The starting design was a 94-residue helical minibinder modelled against a Nuc-deoxyri-tr2 domain-containing protein from Dothideomycetes, with its fourth helix lying along the target surface. All structures and changes in binding described here were computed, and none was measured.

Target sequence: MDRACRPLSTTTANMSQQTSTSARAIIHKPPHKPDVESPSVILYGGMPTDPEKDWRADLSASLSDLPIAILDPTCDAWDSTWIEDISFQPFKDQVKWEMDHAGIADVIVFHFGGKTDQPITLLELGLYAHTGKAVVCCQEEFSKKGNVQIVCEKYEIAMCDTVEELKREVGERLVAKLPRK

Starting binder sequence: GRENLSPEEQAEEAAEMARDIAEEMGDEDPALIEALRAILLEEGVDIDFEDLRDRMDEFWEEQGYSEEEREDRLADLFIAEYRARARRRARRAQ

Predicted structure:
Amino acid sequence: MDRACRPLSTTTANMSQQTSTSARAIIHKPPHKPDVESPSVILYGGMPTDPEKDWRADLSASLSDLPIAILDPTCDAWDSTWIEDISFQPFKDQVKWEMDHAGIADVIVFHFGGKTDQPITLLELGLYAHTGKAVVCCQEEFSKKGNVQIVCEKYEIAMCDTVEELKREVGERLVAKLPRK
Amino acid sequence: GRENLSPEEQAEEAAEMARDIAEEMGDEDPALIEALRAILLEEGVDIDFEDLRDRMDEFWEEQGYSEEEREDRLADLFIAEYRARARRRARRAQ
């Protein structure tokens, strides 16, 4: 048996290695529930249909040098055999993780891809539109863009047309919560 | 927007952004401000963060900074860019 857990005390010595150069974004995923002590963003949206256009990976990479936390609800354990019902505990735990971490996050991203339906992303926008924490990226050809536009107008939610705009908006909000030197 | 700016307005915009970035970095070195200004004038104040980072890494390497010193400066630059752009957006909204 070689799956022994490595305690933190057996890694590099914990003295003075905490320099500004070691501050990088940390990605948290279900089912892990860490204490989030830095400015944080949760990433709601669809899975990519084109691997080269993975908006989560692109946004996460753009934030990687900031001392912030990324709450990424994509779940490696998810598979097509999951029963999407309240009686199936892994599904319930996943949805609960998502809701709990939307409560923790400083910024909540909603990404709507072109030519997609994304009913769960729409539900999530409805749940959190009132929070003042939402940033929406909605691609031109999203099937319900008109509904999203009207919701964003009503709740004064920043709406981005491109991932490049989304990167700037999210980064600015997270950096605004970092301590000044 | 930017496509309608005169050469003088473009130069003023680049100089303002360079000073804002340097201020947010807490570094008033004239060589830093001039390097930022020249790049921003050439590429535009909306240059991609990665492109500005790459250009400034080269600048600091030419100034003789070690890899560790450059990593520190690039981290400061990254935060300063967001803050400077937020300041510019706030000014334009007025």
């Amino acid at each position: 048996m070689d799956r022994a857990c490595r305690p933190l005390s057996t890694t590099t010595a914990n003295m003075s290695q905490q320099t500004s150069t070691s501050a990088r974004a940390i990605i948290h995923k279900p089912p892990h529930k860490p204490d989030v002590e830095s400015p944080s963003v949760i990433l709601y949206g669809g899975m990519p249909t084109d691997p080269e256009k993975d908006w989560r990976a692109d946004l996460s990479a753009s934030l990687s040098d900031l001392p912030i936390a990324i709450l990424d609800p994509t779940c490696d354990a998810w598979d097509s055999t999951w029963i999407e019902d309240i009686s199936f505990q892994p599904f319930k735990d996943q949805v609960k993780w998502e809701m709990d971490h939307a409560g923790i996050a400083d910024v909540i991203v909603f990404h709507f891809g072109g030519k997609t339906d994304q009913p769960i992303t729409l539900l999530e926008l409805g749940l959190y539109a009132h929070t003042g924490k939402a940033v929406v990226c909605c691609q031109e050809e999203f099937s319900k863009k008109g509904n999203v536009q009207i919701v964003c107008e009503k709740y004064e939610i920043a709406m981005c047309d491109t991932v490049e705009e989304l990167k700037r908006e999210v980064g600015e909000r997270l950096v605004a919560k970092l301590p000044r030197k | 927007g930017r496509e309608n700016l005169s050469p003088e307005e473009q130069a003023e915009e680049a100089a303002e952004m360079a000073r804002d970035i340097a201020e947010e970095m807490g570094d008033e070195d004239p060589a830093l401000i001039e390097a930022l200004r020249a790049i921003l004038l050439e590429e535009g104040v909306d240059i991609d963060f990665e492109d500005l980072r790459d250009r400034m890494d080269e600048f600091w390497e030419e100034q003789g900074y070690s890899e560790e010193e450059r990593e520190d400066r690039l981290a400061d630059l990254f935060i300063a860019e967001y803050r400077a752009r937020a300041r510019r957006r706030a000014r334009r909204a007025q």

On helix 4, binder F78 rested on target D65 and L66, I79 on target L178, and Y82 on a patch formed by target L66, R168, G171, E172 and V175. Binder R83 hydrogen-bonded to the target backbone at V175 and L178, and binder A86 lay against target E172. Salt bridges joined binder E24 to target R180, R53 to target D65, D76 to target K181, and R89 to target E169 and E172. Binder D48, in a loop, sat near the like charge of target E164.

## Design 1

E to P at position 71 and I to L at position 79 were together predicted to be very harmful. Binder E71 had no stable target contact, whereas I79 had leaned on target L178. The variant could not be placed reliably on the target. Proline may have disturbed helix 4, or the differently branched leucine may have fitted poorly, but the two effects could not be separated.

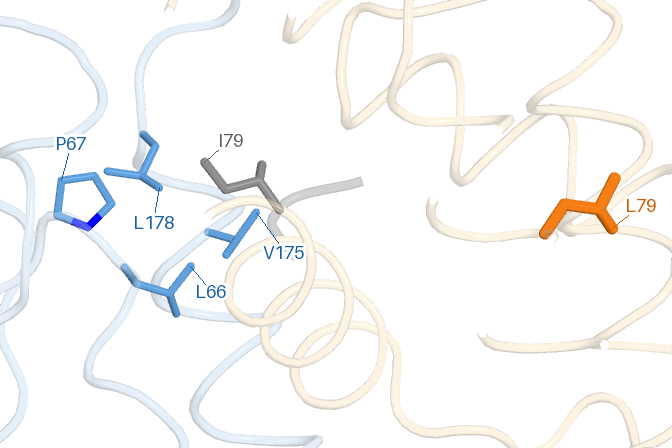
I to L at position 79, overlaid on the earlier pose, with the old side chain in gray, the new one in orange and target L66, P67, V175 and L178 in blue. Each close-up shows one of several predicted models, with close polar atoms joined by dashes; the text goes by what most predictions agree on, which may be fewer bonds.

## Design 2

The pairing of P to A at position 30 with I to E at position 79 was predicted to be harmful relative to the start. Binder P30, in helix 2, had made no lasting contact, while glutamate put a charge where isoleucine had met the hydrophobic target L178. No dependable binding arrangement emerged, leaving the cause uncertain.

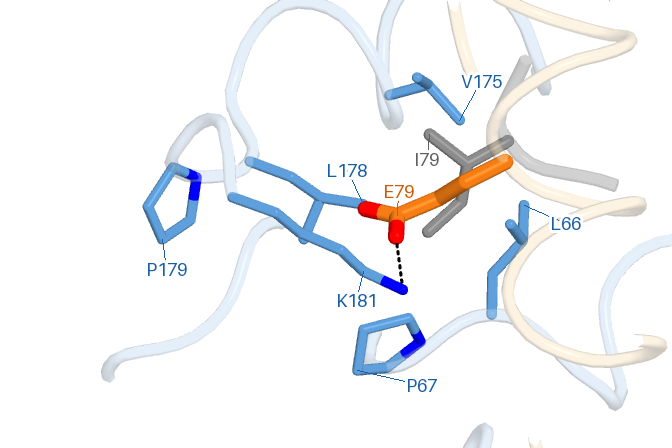
I to E at position 79, with target L66, P67, V175 and L178.

## Design 3

On its own, E to Y at position 81 was predicted to be harmless but brought no gain, and it was not kept. The glutamate had no regular partner, and the tyrosine only grazed target R168. The binder shifted, forming salt bridges from D48 to target R168 and from E50 to target K167, while R83 lost its hydrogen bond to target V175. These changes may have offset one another.

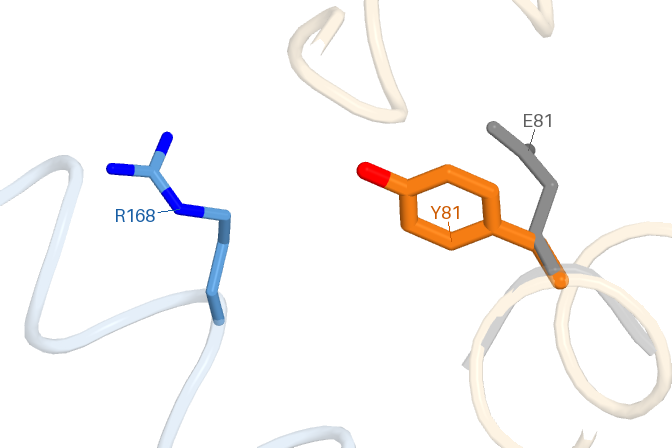
E to Y at position 81, beside target R168.

## Design 4

The single mutation F to N at position 78 was predicted to be helpful, and this became the best design so far. Phenylalanine had pressed against target D65 and L66, which asparagine only brushed, and binder I79 gained contact with target P67. A large aromatic ring was probably a poor match for this partly charged target loop, and its removal may have let the helix settle.

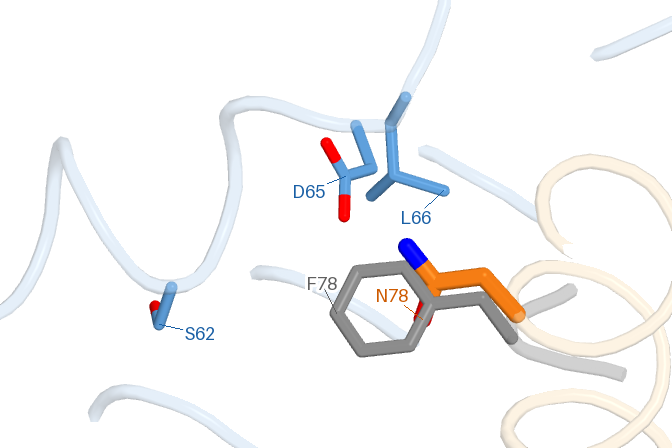
F to N at position 78, facing target S62, D65 and L66.

## Design 5

Against design 4, E to D at position 24 with R to M at position 83 was predicted to be strongly harmful. The shorter acid on helix 1 lost the salt bridge to target R180. Methionine, whose side chain cannot donate hydrogen bonds, gave up the arginine's hold on the target backbone at V175 and L178 and lay against target E172 in a different binding arrangement. Either loss could have mattered.

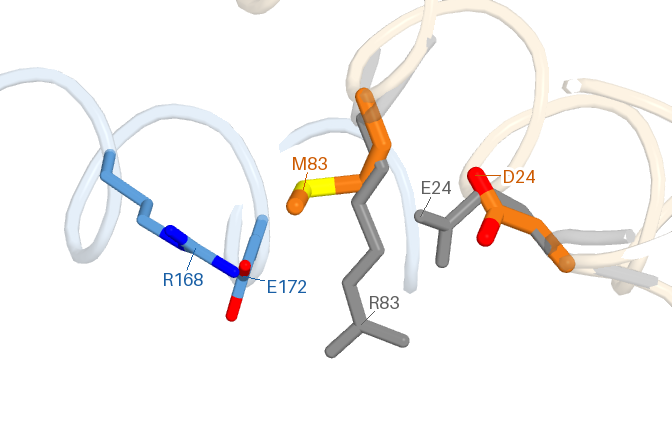
R to M at position 83 and E to D at position 24, with the old binder overlaid on the new pose near target R168 and E172.

## Design 6

N to A at position 78, combined with I to E at position 79, was predicted to be very harmful. Alanine made a firmer contact with target L66 than asparagine had, while glutamate kept the contact with target L178 but lost target P67. Binder D48 and E50 also came close to target E164 and D58, respectively, suggesting that repulsion between acids contributed.

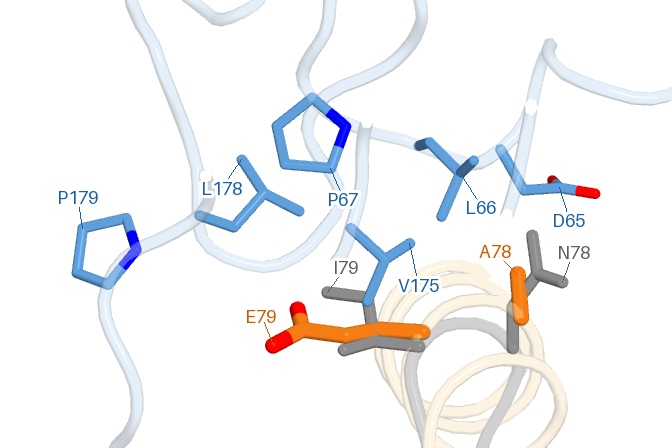
I to E at position 79 and N to A at position 78, with target D65, L66, P67 and L178.

## Design 7

This design carried D to E at position 76 and R to P at position 89, a pair predicted to be harmful. Both positions lost their salt bridges, to target K181 and E172 respectively, and proline may also have weakened helix 4. New contacts, including those from binder I47 and F49 to target R168, apparently did not compensate.

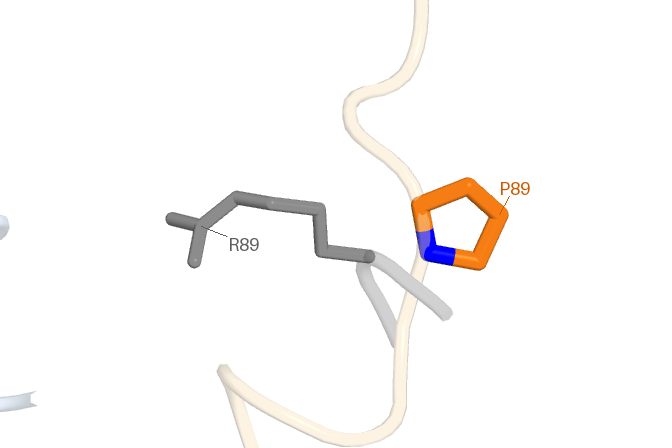
R to P at position 89, with the old binder overlaid on the new pose and no target residue near enough to be drawn.

## Design 8

A to L at position 18 and Y to D at position 82 were jointly predicted to be severely harmful. Binder A18, in helix 1, had no persistent target contact, but Y82 had covered target L66, G171, E172 and V175. The variant had no trustworthy placement. A short acid would plausibly suit this largely nonpolar patch badly, although the larger residue at position 18 could also have strained the fold.

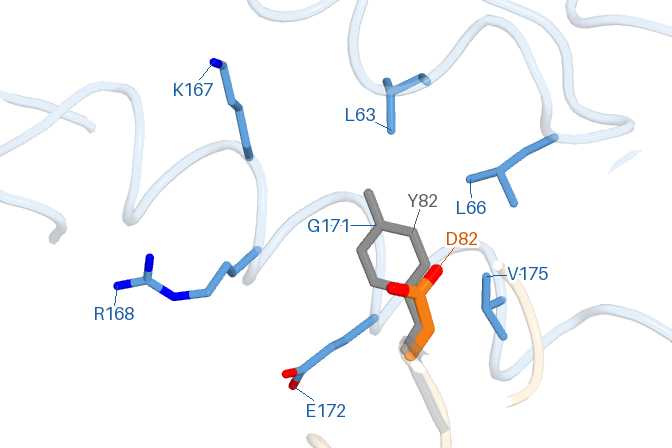
Y to D at position 82, overlaid on the earlier pose among target L66, G171, E172 and V175.

## Design 9

Together, N to A at position 78 and E to Y at position 81 were predicted to be very helpful, and this replaced design 4 as the best design so far. Alanine sat against target D65 and L66, which asparagine had only skimmed, and tyrosine lightly touched target R168 where glutamate had lacked a partner. On helix 3, binder F49 gained contact with target D65 and E50 with target S62, although binder R83 lost its hydrogen bonds to the target backbone.

The small, helix-favoring alanine may have allowed a closer approach. Neither mutation could take the credit alone, however, since each had appeared earlier in another setting without a gain.

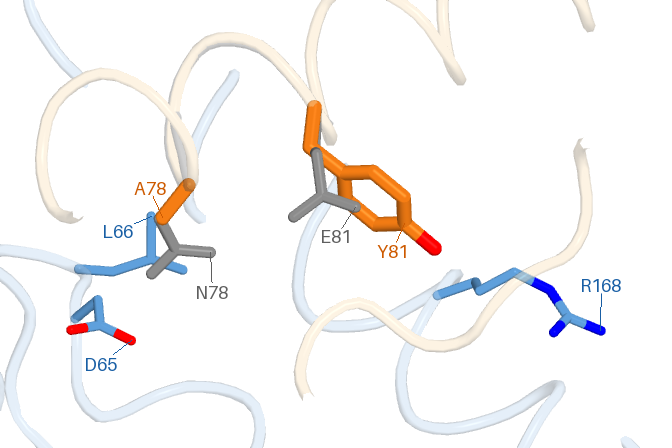
N to A at position 78 and E to Y at position 81, with the old binder overlaid on the new pose by target D65, L66 and R168.

## Design 10

Introduced into design 9, Y to D at position 82 and R to E at position 89 were predicted to be highly harmful. They removed the ring lying over target L66 and V175 and the positive charge paired with target E169 and E172. No reliable complex was obtained, but acids facing this acidic stretch of the target would be expected to be repelled.

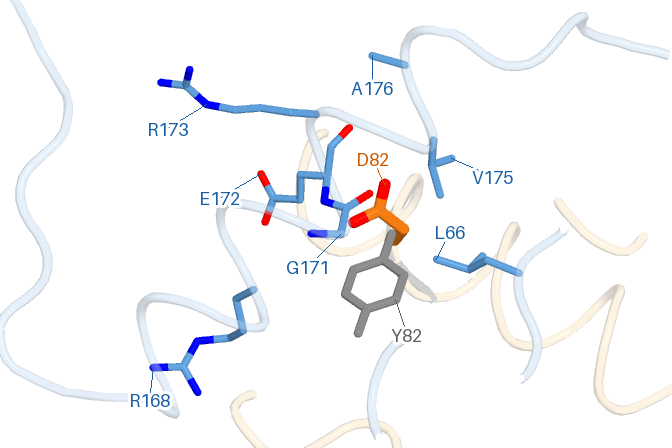
Y to D at position 82, superimposed on the earlier pose with target L66, R168, G171, E172 and V175.

## Design 11

Y to W at position 81 with A to E at position 86 was predicted to be harmful. Tryptophan made fuller contact with target R168 than tyrosine had. Glutamate, however, brought a negative charge next to target E172, which alanine had scarcely reached, and that repulsion may have outweighed any benefit from the larger ring.

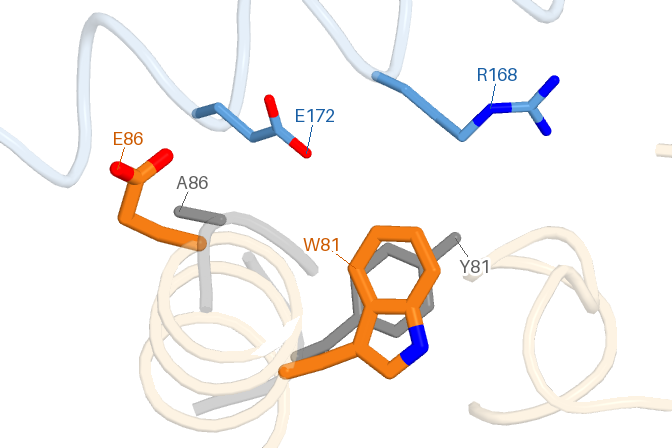
A to E at position 86 and Y to W at position 81, near target R168 and E172.

## Design 12

The mutations E to D at position 50 and I to E at position 79 were predicted to be harmless, with no advantage over design 9, and were not retained. Aspartate preserved the contacts with target S62 and K167, though it lay near the acidic target D58. Binder E79 kept target L178 and lost target P67, while binder R83 regained its hydrogen bonds to the target backbone. Comparison with designs 2 and 6 suggested that any cost of this glutamate depended on the surrounding sequence.

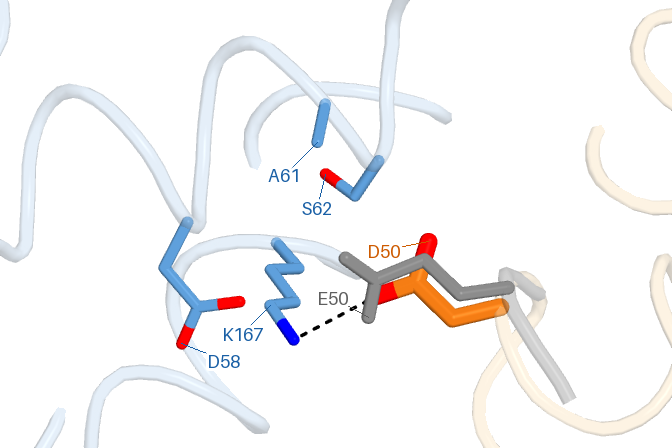
E to D at position 50, with target D58, A61, S62 and K167.

## Design 13

When A to H at position 78 accompanied R to E at position 85, the result was predicted to be harmful. Histidine kept the alanine's contacts and added a hydrogen bond to target D65, but binder F49, E50 and R53 lost packing against target D65 and S62. The charge reversal at position 85 removed a salt bridge to target E172. Both crowding near helix 3 and the lost charge pair were plausible causes.

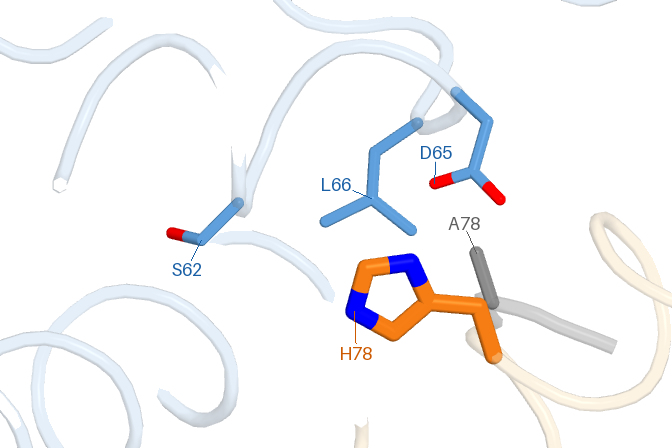
A to H at position 78, opposite target S62, D65 and L66.

## Design 14

Y to L at position 82 and R to K at position 89 were predicted to be very harmful in combination. Leucine touched the same target residues as tyrosine, and lysine kept the salt bridges to target E169 and E172, so the local contacts did not explain the result. Elsewhere, binder F49 and A78 lost contact with target D65, and E50 with target S62, hinting that side-chain shape affected how the whole binder was seated.

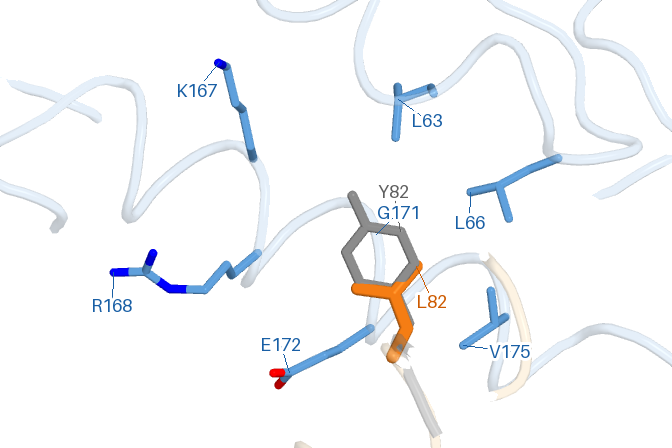
Y to L at position 82, among target L66, G171, E172 and V175.

## Design 15

Combining A to F at position 78 with I to R at position 79 was predicted to be strongly harmful. The original residues had lain against target D65, L66, P67 and L178, and the variant could not be positioned with any certainty. The ring disfavored in design 4 had returned, beside a long, charged side chain at a nonpolar contact, and either might have obstructed the fit.

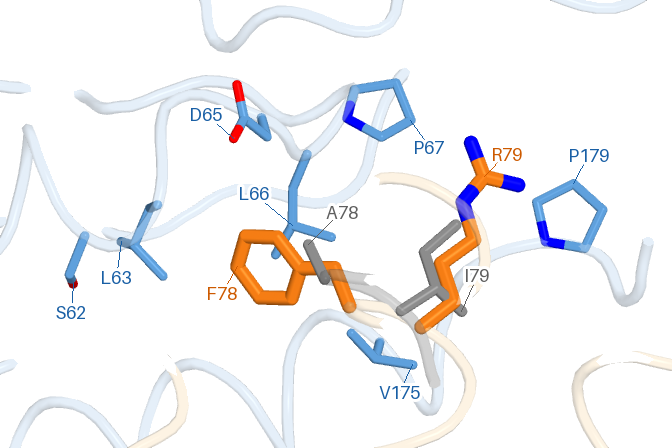
I to R at position 79 and A to F at position 78, with target D65, L66, P67 and V175.

## Design 16

E to I at position 50 with A to I at position 78 was predicted to be harmless but no better, so design 9 remained the best design so far. Binder I50 still touched target S62 but could not form the salt bridge to target K167. Binder I78 reached target L63 as well as D65 and L66, while binder I79 lost target P67 and Y82 lost target L66. New packing seemed to have been traded for old.

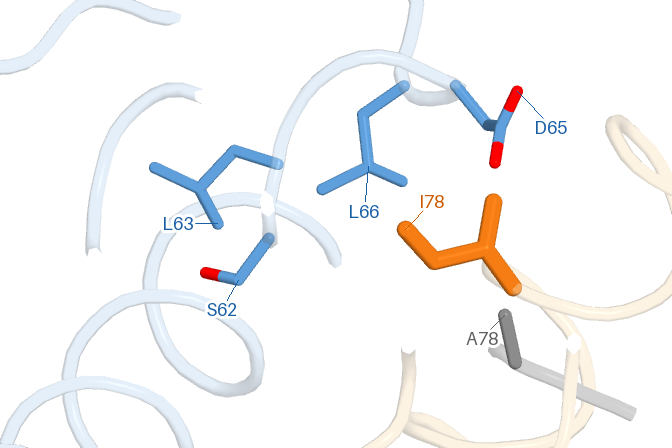
A to I at position 78, alongside target S62, L63, D65 and L66.

## Design 17

As a pair, F to A at position 49 and A to R at position 86 were predicted to be very harmful. Removing the ring from helix 3 ended its contact with target D65. Arginine lay against target A176, whereas alanine had just brushed target E172. The binder shifted and its R53 lost packing on target D65, which could have reflected either the missing ring or the added bulk.

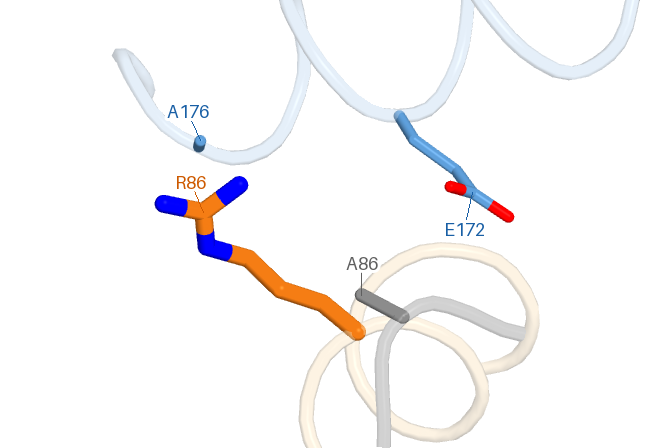
A to R at position 86, near target E172 and A176.

## Design 18

E to A at position 71 and L to R at position 74 were predicted to be helpful relative to design 9, and both were kept. The old residues had made only glancing contact with target R24 and D65, respectively. Alanine now rested on target S22, while arginine hydrogen-bonded to that serine and formed a salt bridge with target D65. Binder D72 and A75 also engaged target R24, although binder R53 lost its packing on target D65. The gain probably came from drawing the early part of helix 4 into the interface.

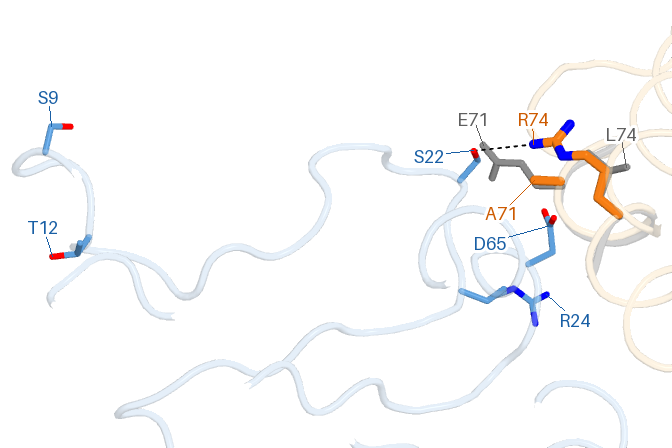
L to R at position 74 and E to A at position 71, with target S22, R24 and D65.

## The final design and the target's preferences

Design 18 was the best overall and was predicted to bind far better than the start. It carried E to A at position 71, L to R at position 74, F to A at position 78 and E to Y at position 81.

Final binder sequence: GRENLSPEEQAEEAAEMARDIAEEMGDEDPALIEALRAILLEEGVDIDFEDLRDRMDEFWEEQGYSEEERADRRADLAIAYYRARARRRARRAQ

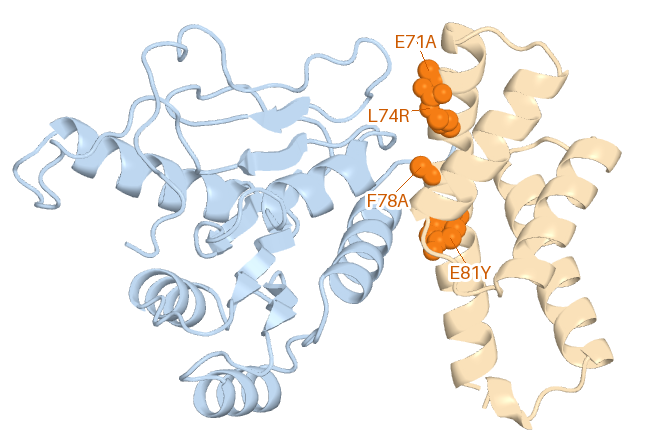
The whole final complex, with the target in pale blue, the binder in pale orange and the side chains that differ from the start as orange spheres.

The predictions favored an interface carried by binder helix 4, centered on tyrosine at position 82 over target L66, G171, E172 and V175. They favored a compact residue at position 78, with alanine in the best design and isoleucine tolerated in one pairing. Isoleucine at position 79 suited target P67 and L178, and position 86 was best left small. Tyrosine at position 81 accompanied a large gain but made little contact itself.

Around this center, the predictions favored complementary charges: binder arginines at positions 53 and 74 for target D65 and at positions 85 and 89 for the target's E169 and E172 patch, and binder acids at positions 24, 48, 50 and 72 for target R180, R168, K167 and R24, respectively. The best design also retained R83 against the target backbone and F49 against target D65. With the caution that most mutations were tested in pairs, the predictions argued against proline in helix 4, aromatic rings at position 78, smaller replacements for binder Y82, and acids at positions 82, 85, 86 or 89, which faced target E172.